This minibinder is designed against the multi-ubiquitin domain-containing protein from Micrococcales; the chain used may be one domain of it. All structures and outcomes here are computed, with binding judged by how a model scores the interface, and nothing has been measured.

Target sequence: MSAEASKKPDNPSTYEIVVNGQLKEVPAATVTYASVGAIAFPEHAGNGDITFVITYRKAHEPKEGSLTEGGTVEVKHRGTVFNVTFTRRS

Starting design: MKEEIKYYLNVTFIKDEDDPKEKGPKLYMNLQYVGPDQSKMLIENDNILKYLDLPLSKKIIKSREKKSITIELTKEEFEELKKVIKKLQ

Predicted starting complex, target first:
């Protein structure tokens, strides 16, 4: 029985992504606008007064672009990068 | 009342597993401003390392073993780094 198998146990399937220059792990390849925004700025998660501007690169096709509300991105196991900024809606 | 602004230098070393031409982890850096009503970001690469003072550049180079590091900056440090990034563009 291995306690250190938390990284590669019987059921590991995590994806290593970068959000605003920080390494993050997600449990599935498909990430959403809301999930990436919340990863970048947890204090603004679910805040209807906040708009995120999210770009990505090194993803699966399309390899790069913008992640808009209601959209998704298919991330690689490693190497997909997100850049997130926010603004408060007036 | 409280208009606290935070400034960060974020550094990550990442390898794209699906790109066979990429031989090892690449350095990704960004200079980040986080205010109450908005955030901003300037993105840069490892060219900036030779313009940093020695302690900071050593800290960044050592972060390769940890894959990432975030360094909170003073406003003065942020402005100085912003000037350096602008000169590299």
């Amino acid at each position: 029985m291995s306690a250190e198998a938390s990284k590669k146990p019987d059921n590991p399937s995590t994806y290593e992504i970068v959000v605003n220059g920080q390494l993050k792990e997600v449990p599935a390849a498909t990430v959403t606008y809301a999930s990436v925004g919340a990863i970048a700025f947890p204090e603004h998660a679910g805040n209807g007064d906040i708009t995120f501007v999210i770009t990505y690169r090194k993803a699966h096709e399309p390899k790069e672009g913008s992640l808009t509300e209601g959209g998704t991105v298919e991330v690689k196991h490693r190497g997909t990068v997100f850049n997130v900024t926010f603004t408060r809606r007036s | 009342m409280k208009e606290e602004i935070k400034y960060y230098l974020n550094v990550t070393f990442i390898k794209d597993e699906d790109d066979p031409k990429e031989k090892g982890p690449k350095l990704y850096m960004n200079l980040q401003y986080v205010g109450p009503d908005q955030s901003k970001m300037l993105i840069e690469n490892d060219n900036i390392l030779k313009y940093l003072d020695l302690p900071l550049s050593k800290k960044i180079i050592k972060s390769r073993e940890k894959k990432s590091i975030t360094i909170e900056l003073t406003k003065e440090e942020f402005e100085e780094l912003k000037k350096v990034i602008k000169k590299l563009q």

The starting design lays its strands and the loops between them over a mixed surface. On the first strand, Asn10 and Thr12 sit by the target's Asn20, Gly21 and Leu23, while Ile14 rests on Val18 and Gly79. In the loop that follows, Asp16 reaches two target lysines, Lys58 and Lys76. Val34 and Ser39 meet the target's Phe41 and Phe86, Asp37 pairs with Arg88, and Met41 lies on Asn20 and Asn83. Near the far end, Lys67 pairs with Glu16, and Thr70 hydrogen-bonds to Gln22.

Each mutant below is built on the template, meaning the best design so far, and replaces it only if it scores better.

## Asp16Ala + Glu17Asp + Val34Ile + Pro36Lys

In the template, Asp16 forms salt bridges with the target's Lys58 and Lys76, and its loop neighbour Glu17 lies on Arg78. Val34 covers Phe41 and Phe86, and the backbone of Pro36 hydrogen-bonds to Arg88. With all four mutations, predicted affinity falls, and the template stays. Asp17 gains a salt bridge with Arg78 and Ile34 keeps both phenylalanines, but Ala16 has only slight contact with Arg78 and Gly79, and Lys36 loses the hydrogen bond. A likely reason is that alanine leaves two target lysines without their acidic partner.

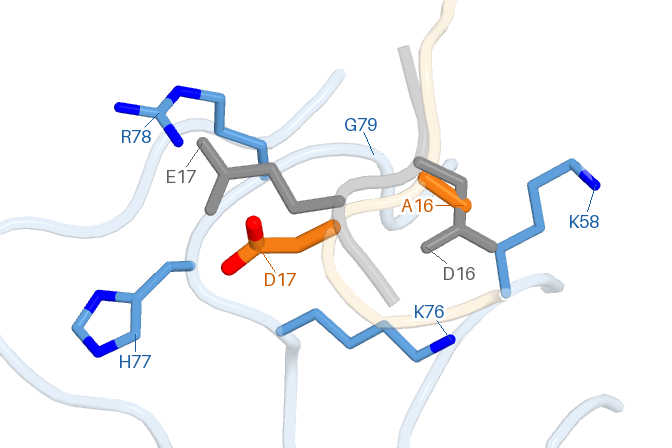
Asp16Ala and Glu17Asp beside the target's Lys58, Lys76, His77, Arg78 and Gly79, with the old side chain in gray, the new one in orange and the target in blue. Dashes in these pictures mark polar contacts in a single prediction; the text counts only contacts that most of the models share.

## Gln38Ser + Met41Ile

Both residues are on the third strand: Gln38 rests on the target's Thr87, and Met41 on Asn20 and Asn83. This mutant scores below the template, which is kept. Ser38 still meets Thr87, while Ile41 trades Asn20 for Thr85. Elsewhere, Glu44 gains a salt bridge with Arg57 as Asp16 loses the one with Lys58. With gains and losses so mixed, the contacts don't settle why the prediction drops.

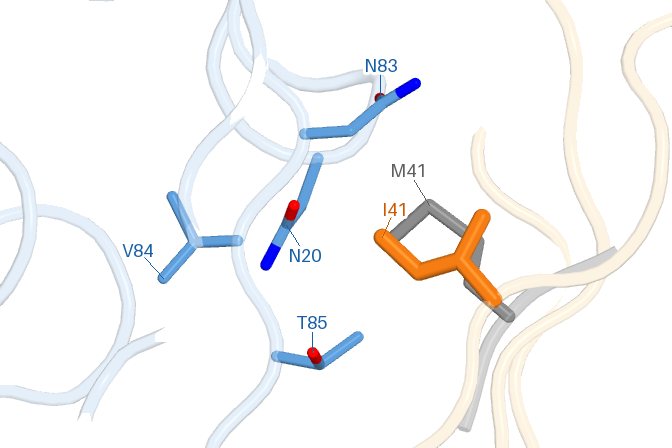
Met41Ile near the target's Asn20, Asn83, Val84 and Thr85.

## Lys15Arg + Asp16Tyr + Gly35Ser + Asp37Glu

Asp16 is again the residue bridging Lys58 and Lys76. Lys15 and Gly35 touch the target only lightly, at Arg78 and Gly79 and at Phe86 respectively, while Asp37 holds Arg88 by a salt bridge and a backbone hydrogen bond. By the model, this mutant is much less likely to bind, so the template is unchanged. Glu37 keeps both of its links to Arg88. Tyr16 lies on Lys58 and Gly79 but has no charge to offer the lysines, which probably contributes to the fall. Thr12 and Ile14 also lose contacts on the first strand.

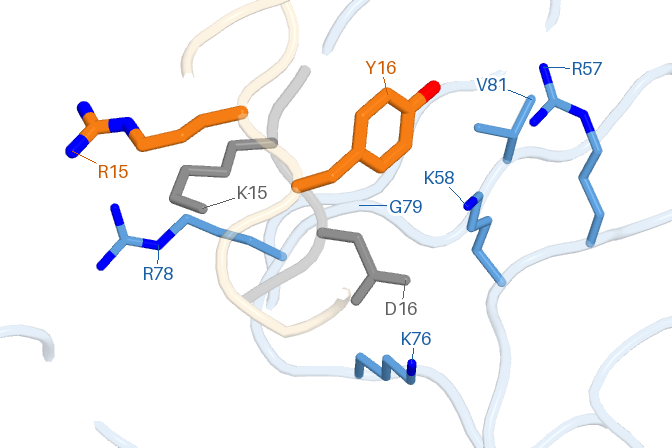
Asp16Tyr and Lys15Arg near the target's Arg57, Lys58, Lys76, Arg78, Gly79 and Val81.

## Thr12Tyr + Glu17Met

Thr12 nestles against the target's Val18, Gly21 and Leu23, and its side chain hydrogen-bonds to the backbone of Gly21. Glu17 lies on Arg78. Predicted binding is essentially unchanged, and the template is retained. Tyr12 stays on Val18 and Gly21, adds Val81 and hydrogen-bonds to Arg57, but gives up Leu23 and the bond to Gly21's backbone. Met17 still covers Arg78. The larger aromatic side chain seems to exchange one set of contacts for another of similar worth.

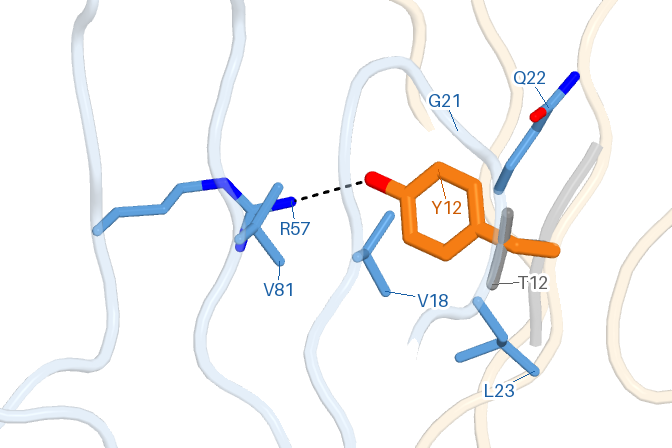
Thr12Tyr among the target's Val18, Gly21, Gln22, Leu23, Arg57 and Val81.

## Ile14Leu + Gly24Glu

Ile14 sits on the target's Val18 and Gly79, and Gly24 has no steady contact. Predicted affinity rises, and this mutant becomes the template. Leu14 now rests on Glu16 and Leu23, while Glu24 remains clear of the target. Asn10 reaches Gln22, and Thr12 gains hydrogen bonds to the backbone of Gly21 and Leu23, although Tyr28 moves off Arg57. The nonpolar match between Leu14 and Leu23 plausibly helps, but the two mutations were not tested apart.

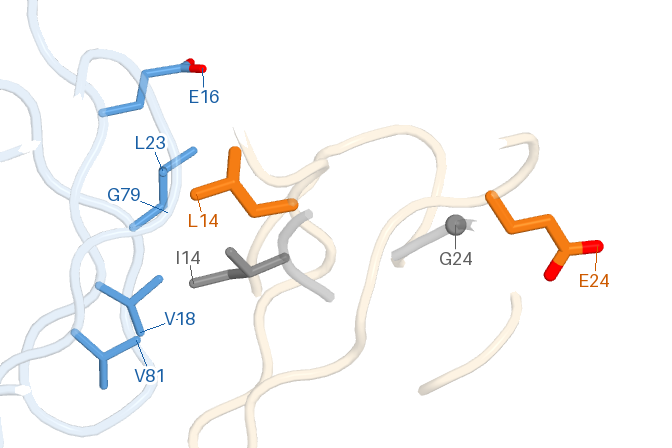
Ile14Leu and Gly24Glu, with the target's Glu16, Val18, Leu23, Gly79 and Val81.

## Asp37Glu + Lys40Gln + Leu42Asp + Lys67Arg

Asp37 holds Arg88, Lys40 brushes Thr85, and Leu42 has no steady contact. Lys67 pairs with the target's Glu16 and lies on Leu23. The model again predicts improved binding, and all four mutations are carried forward. Gln40 hydrogen-bonds to Asn20 and to the backbone of Val84. Asp42 forms a salt bridge with Arg57 and a hydrogen bond with Asn83, and Arg67 keeps the contacts of the lysine it replaces. Glu37 loses Arg88, and Val34 comes away from both phenylalanines. The new polar contacts on the third strand probably outweigh these losses, though no single mutation can take the credit.

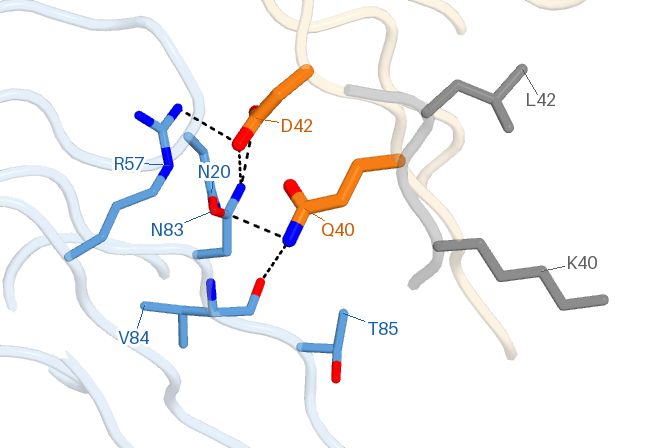
Lys40Gln and Leu42Asp near the target's Asn20, Arg57, Asn83, Val84 and Thr85.

## Asn10His + Leu14Ser

Asn10 lies on the target's Gly21 and Gln22, hydrogen-bonding to Gln22 and to the backbone of Asn20. Leu14 covers Glu16, Leu23 and Arg78. The mutant scores far below the template, which stays in place. His10 keeps Gly21 and Gln22 but loses the bond to Asn20, and Ser14 is left with only glancing contacts. Serine is small and polar, so it likely cannot replace the nonpolar cover that leucine gives Leu23.

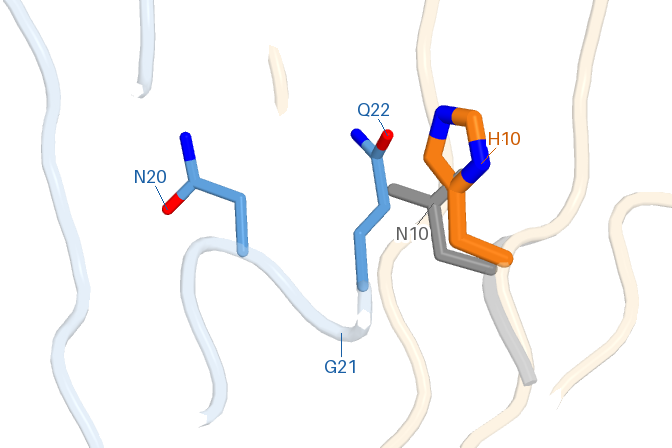
Asn10His beside the target's Asn20, Gly21 and Gln22.

## Gly35Asp + Pro36Asn

These neighbours form the turn between the second and third strands. In the current template, Gly35 touches the target's Phe86 only slightly, and Pro36 has no steady contact. Predicted binding is reduced, and neither mutation is kept. Asp35 and Asn36 both lack steady contacts, and nearby Asn30 moves off Gly21. These small changes do not really explain the result.

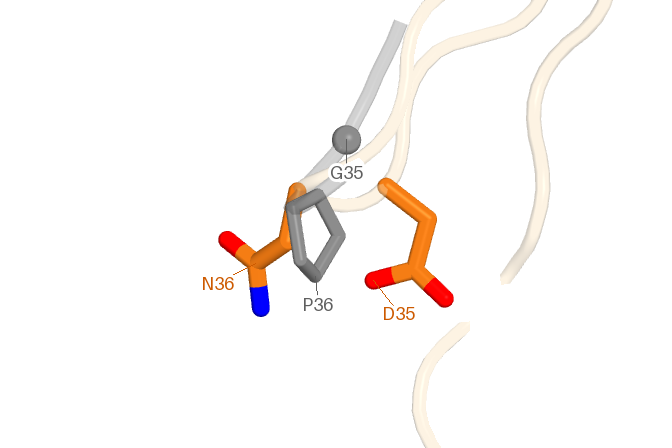
Pro36Asn and Gly35Asp, with no target residue close enough to be drawn.

## Thr12Gln + Asp42Glu

Thr12 rests on the target's Leu23 and hydrogen-bonds through its side chain to the backbone of Gly21 and Leu23. Asp42 pairs with Arg57 and hydrogen-bonds to Asn83. Predicted affinity falls sharply, leaving the template as it was. Gln12 lies on Val18 and Gly21 without either backbone bond, and Glu42 has no steady contact at all. Glutamate carries the same charge as aspartate, so the extra length is the likelier problem at position 42.

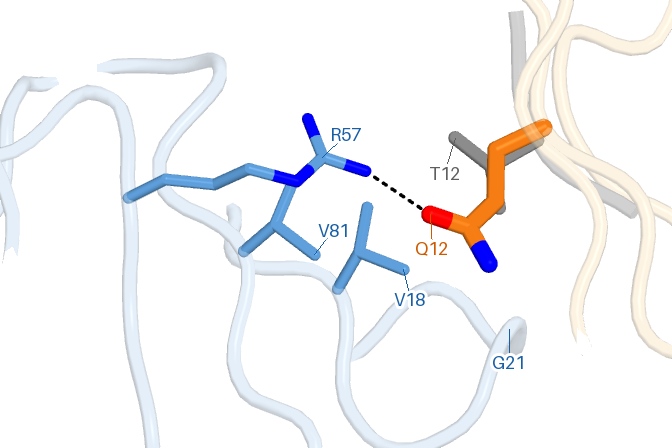
Thr12Gln near the target's Val18, Gly21, Arg57 and Val81.

## Glu3Trp + Asn10Ser + Gln38Leu + Thr70Leu

Glu3 has no steady contact. Asn10 holds Asn20, Gly21 and Gln22, Gln38 lies on the target's Thr85 and Phe86, and Thr70 hydrogen-bonds to Gln22. Together, the four mutations leave the design far less likely to bind, by the model, and the template stands. The whole pose shifts: Trp3 lands on Arg88, Ser10 hydrogen-bonds to Asn83, and Leu38 sits on Val53 and Thr87. Leu70 cannot make its predecessor's side-chain hydrogen bond, which may contribute, but the shift prevents any firm assignment.

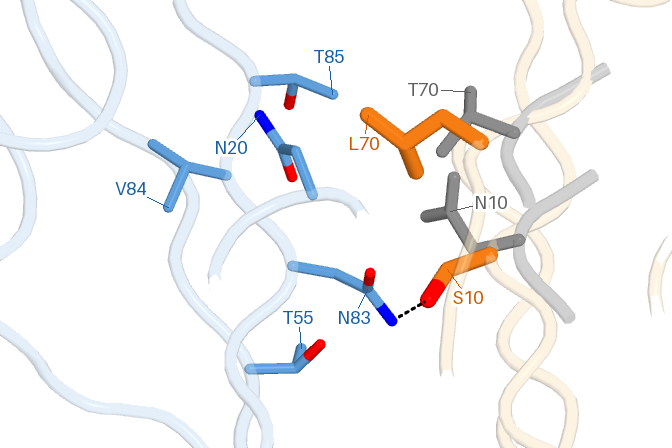
Asn10Ser and Thr70Leu near the target's Asn20, Thr55, Asn83, Val84 and Thr85.

## Tyr28Trp + Ser68Leu

Tyr28, on the second strand, lies against the target's Val18 and Val81 and hydrogen-bonds to Lys58. Ser68, on the fourth, hydrogen-bonds through its side chain to the backbone of Leu23. The mutant scores far below the template and is set aside. The model does not settle on a binding arrangement, so the new contacts cannot be read. Leucine has no hydroxyl to replace serine's hydrogen bond, which is one plausible cause.

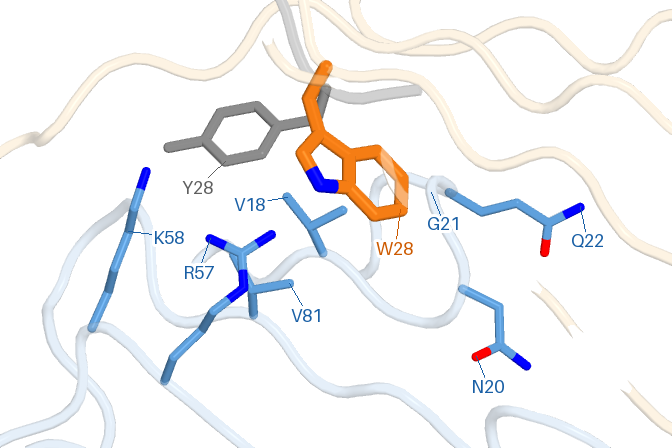
Tyr28Trp near the target's Val18, Asn20, Gly21, Gln22, Arg57, Lys58 and Val81.

## Lys26Trp + Ser68Val

Lys26 sits close to the target's Lys58, an unfavorable pairing of like charges, and Ser68 again bonds to the backbone of Leu23. Even with that repulsion removed, predicted binding is greatly reduced, and the template does not change. The placement is once more too uncertain for contacts to be described. Valine, like leucine, lacks the hydroxyl that Ser68 uses, so the same explanation is possible.

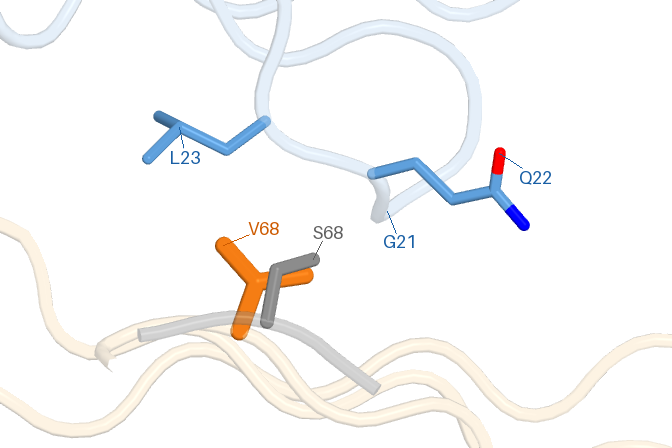
Ser68Val near the target's Gly21, Gln22 and Leu23.

## Thr12Asp + Asp18Ser + Gln40His + Ser68Val

Thr12 and Ser68 both bond to the target's backbone at Leu23, and Thr12 also does so at Gly21. Asp18 forms a salt bridge with Lys76, and Gln40 bonds to Asn20 and to the backbone of Val84. The outcome is a large predicted loss, and the template survives. No dependable pose emerges here either. Losing the charge at Asp18 and the hydroxyl at Ser68 would each be expected to hurt, but their shares cannot be separated.

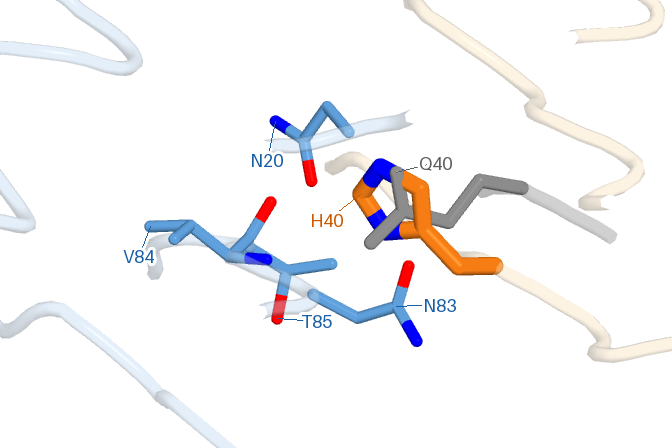
Gln40His near the target's Asn20, Asn83, Val84 and Thr85.

## Val11Leu + Lys15Pro

Val11 and Lys15 have only slight contacts, with the target's Gly21 and Arg78 respectively. Despite that, predicted affinity drops steeply, and the template is kept. Leu11 and Pro15 touch the target about as lightly as before. The visible damage is next door, where Glu17 loses its hydrogen bonds to the backbone of Arg78. Proline restricts the backbone, so it may disturb the loop that positions Glu17.

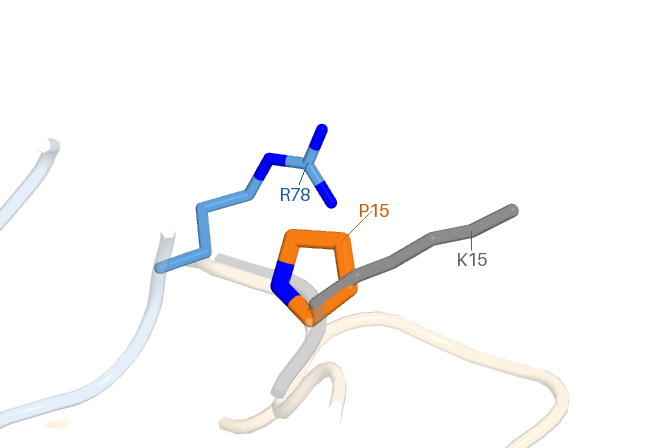
Lys15Pro beside the target's Arg78.

## Asn10Ser + Gln38Ser

Asn10 still holds Asn20, Gly21 and Gln22, while Gln38 lies on the target's Thr85 and Phe86. This pair scores above the template and replaces it. Ser10 keeps Gly21 and the hydrogen bond to Gln22 but loses Asn20. Ser38 makes two kinds of hydrogen bond to the backbone of Phe86, one from its own backbone and one from its side chain. Thr12 regains Val18, though Gln40 loses its hydrogen bonds. The small, polar Ser38 seems well suited to this strand edge, but the gain belongs to the pair.

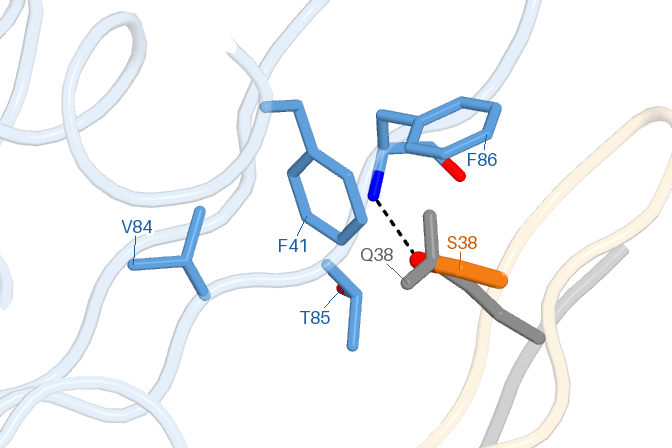
Gln38Ser near the target's Phe41, Val84, Thr85 and Phe86.

## Leu14Phe + Ser38Val

Leu14 rests on the target's Glu16 and Leu23, and Ser38 has its paired hydrogen bonds to Phe86. The mutant falls far below the template in predicted binding, so both residues stay as they are. Phe14 moves to Val18, Arg78 and Gly79, abandoning Leu23. Val38 covers Phe41, Thr85 and Phe86 but loses both hydrogen bonds. Phenylalanine's bulk probably prevents it from filling leucine's place.

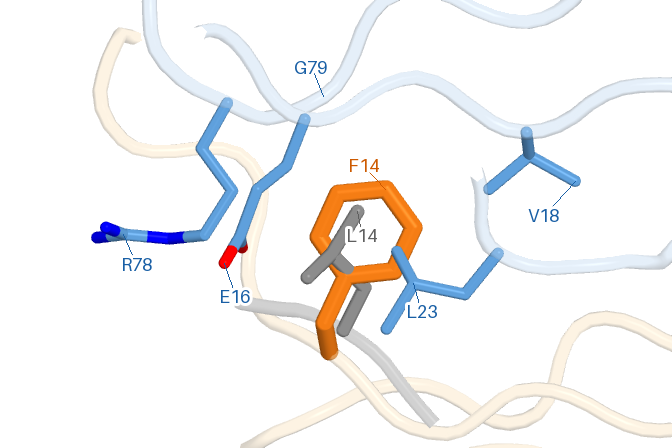
Leu14Phe near the target's Glu16, Val18, Leu23, Arg78 and Gly79.

## The final design

The best design is therefore the template carrying Asn10Ser, Ile14Leu, Gly24Glu, Asp37Glu, Gln38Ser, Lys40Gln, Leu42Asp and Lys67Arg. The model places it far above the starting design, with a confident predicted interface.

Final design: MKEEIKYYLSVTFLKDEDDPKEKEPKLYMNLQYVGPESSQMDIENDNILKYLDLPLSKKIIKSREKRSITIELTKEEFEELKKVIKKLQ

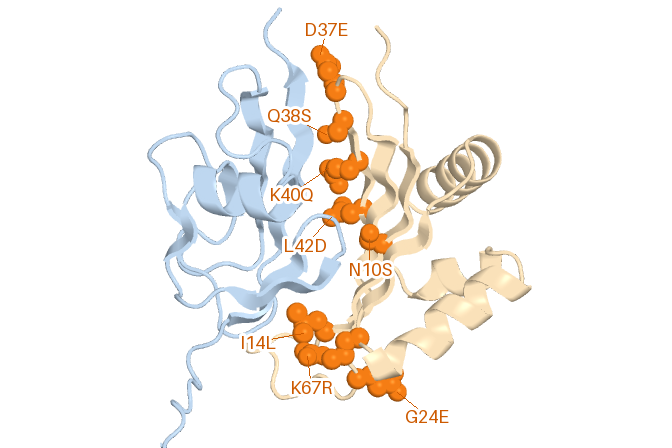
The whole final complex, with the target in pale blue, the binder in pale orange and the side chains that differ from the start as orange spheres.

## What this target wants from a binder

No mutation was tested alone, so these lessons are what the predictions favor, not settled rules.

The first strand carries much of the interface. Position 14 favors leucine, which suits the target's Leu23; serine and phenylalanine both appear in mutants with large predicted losses. Position 12 favors a small side chain with a hydroxyl, as in threonine, which can reach the backbone of Gly21 and Leu23. Tyrosine roughly holds level there, while glutamine and aspartate accompany steep drops. Serine at position 10 works in the final design, though it also appears in one poor combination.

The target's positive patches call for acids of the right length. Aspartates at 16 and 18 face Lys76, and Asp42 pairs with Arg57, where the longer glutamate loses contact. On the other side, a positive residue at 67 answers Glu16.

Polar side chains matter along the strands too. Ser68 bonds to the backbone of Leu23, and every mutant replacing it with leucine or valine fares far worse. Ser38 suits the edge at Phe86 better than leucine or valine appear to, although it did not rescue the mutant with Met41Ile. Tyr28, which combines an aromatic face with a hydroxyl near Lys58, is best left alone.

Finally, light contact does not make a position free to change. Proline at 15 and substitutions in the turn at 35 and 36 all come with predicted losses, so the loops that hold the strands in place deserve caution.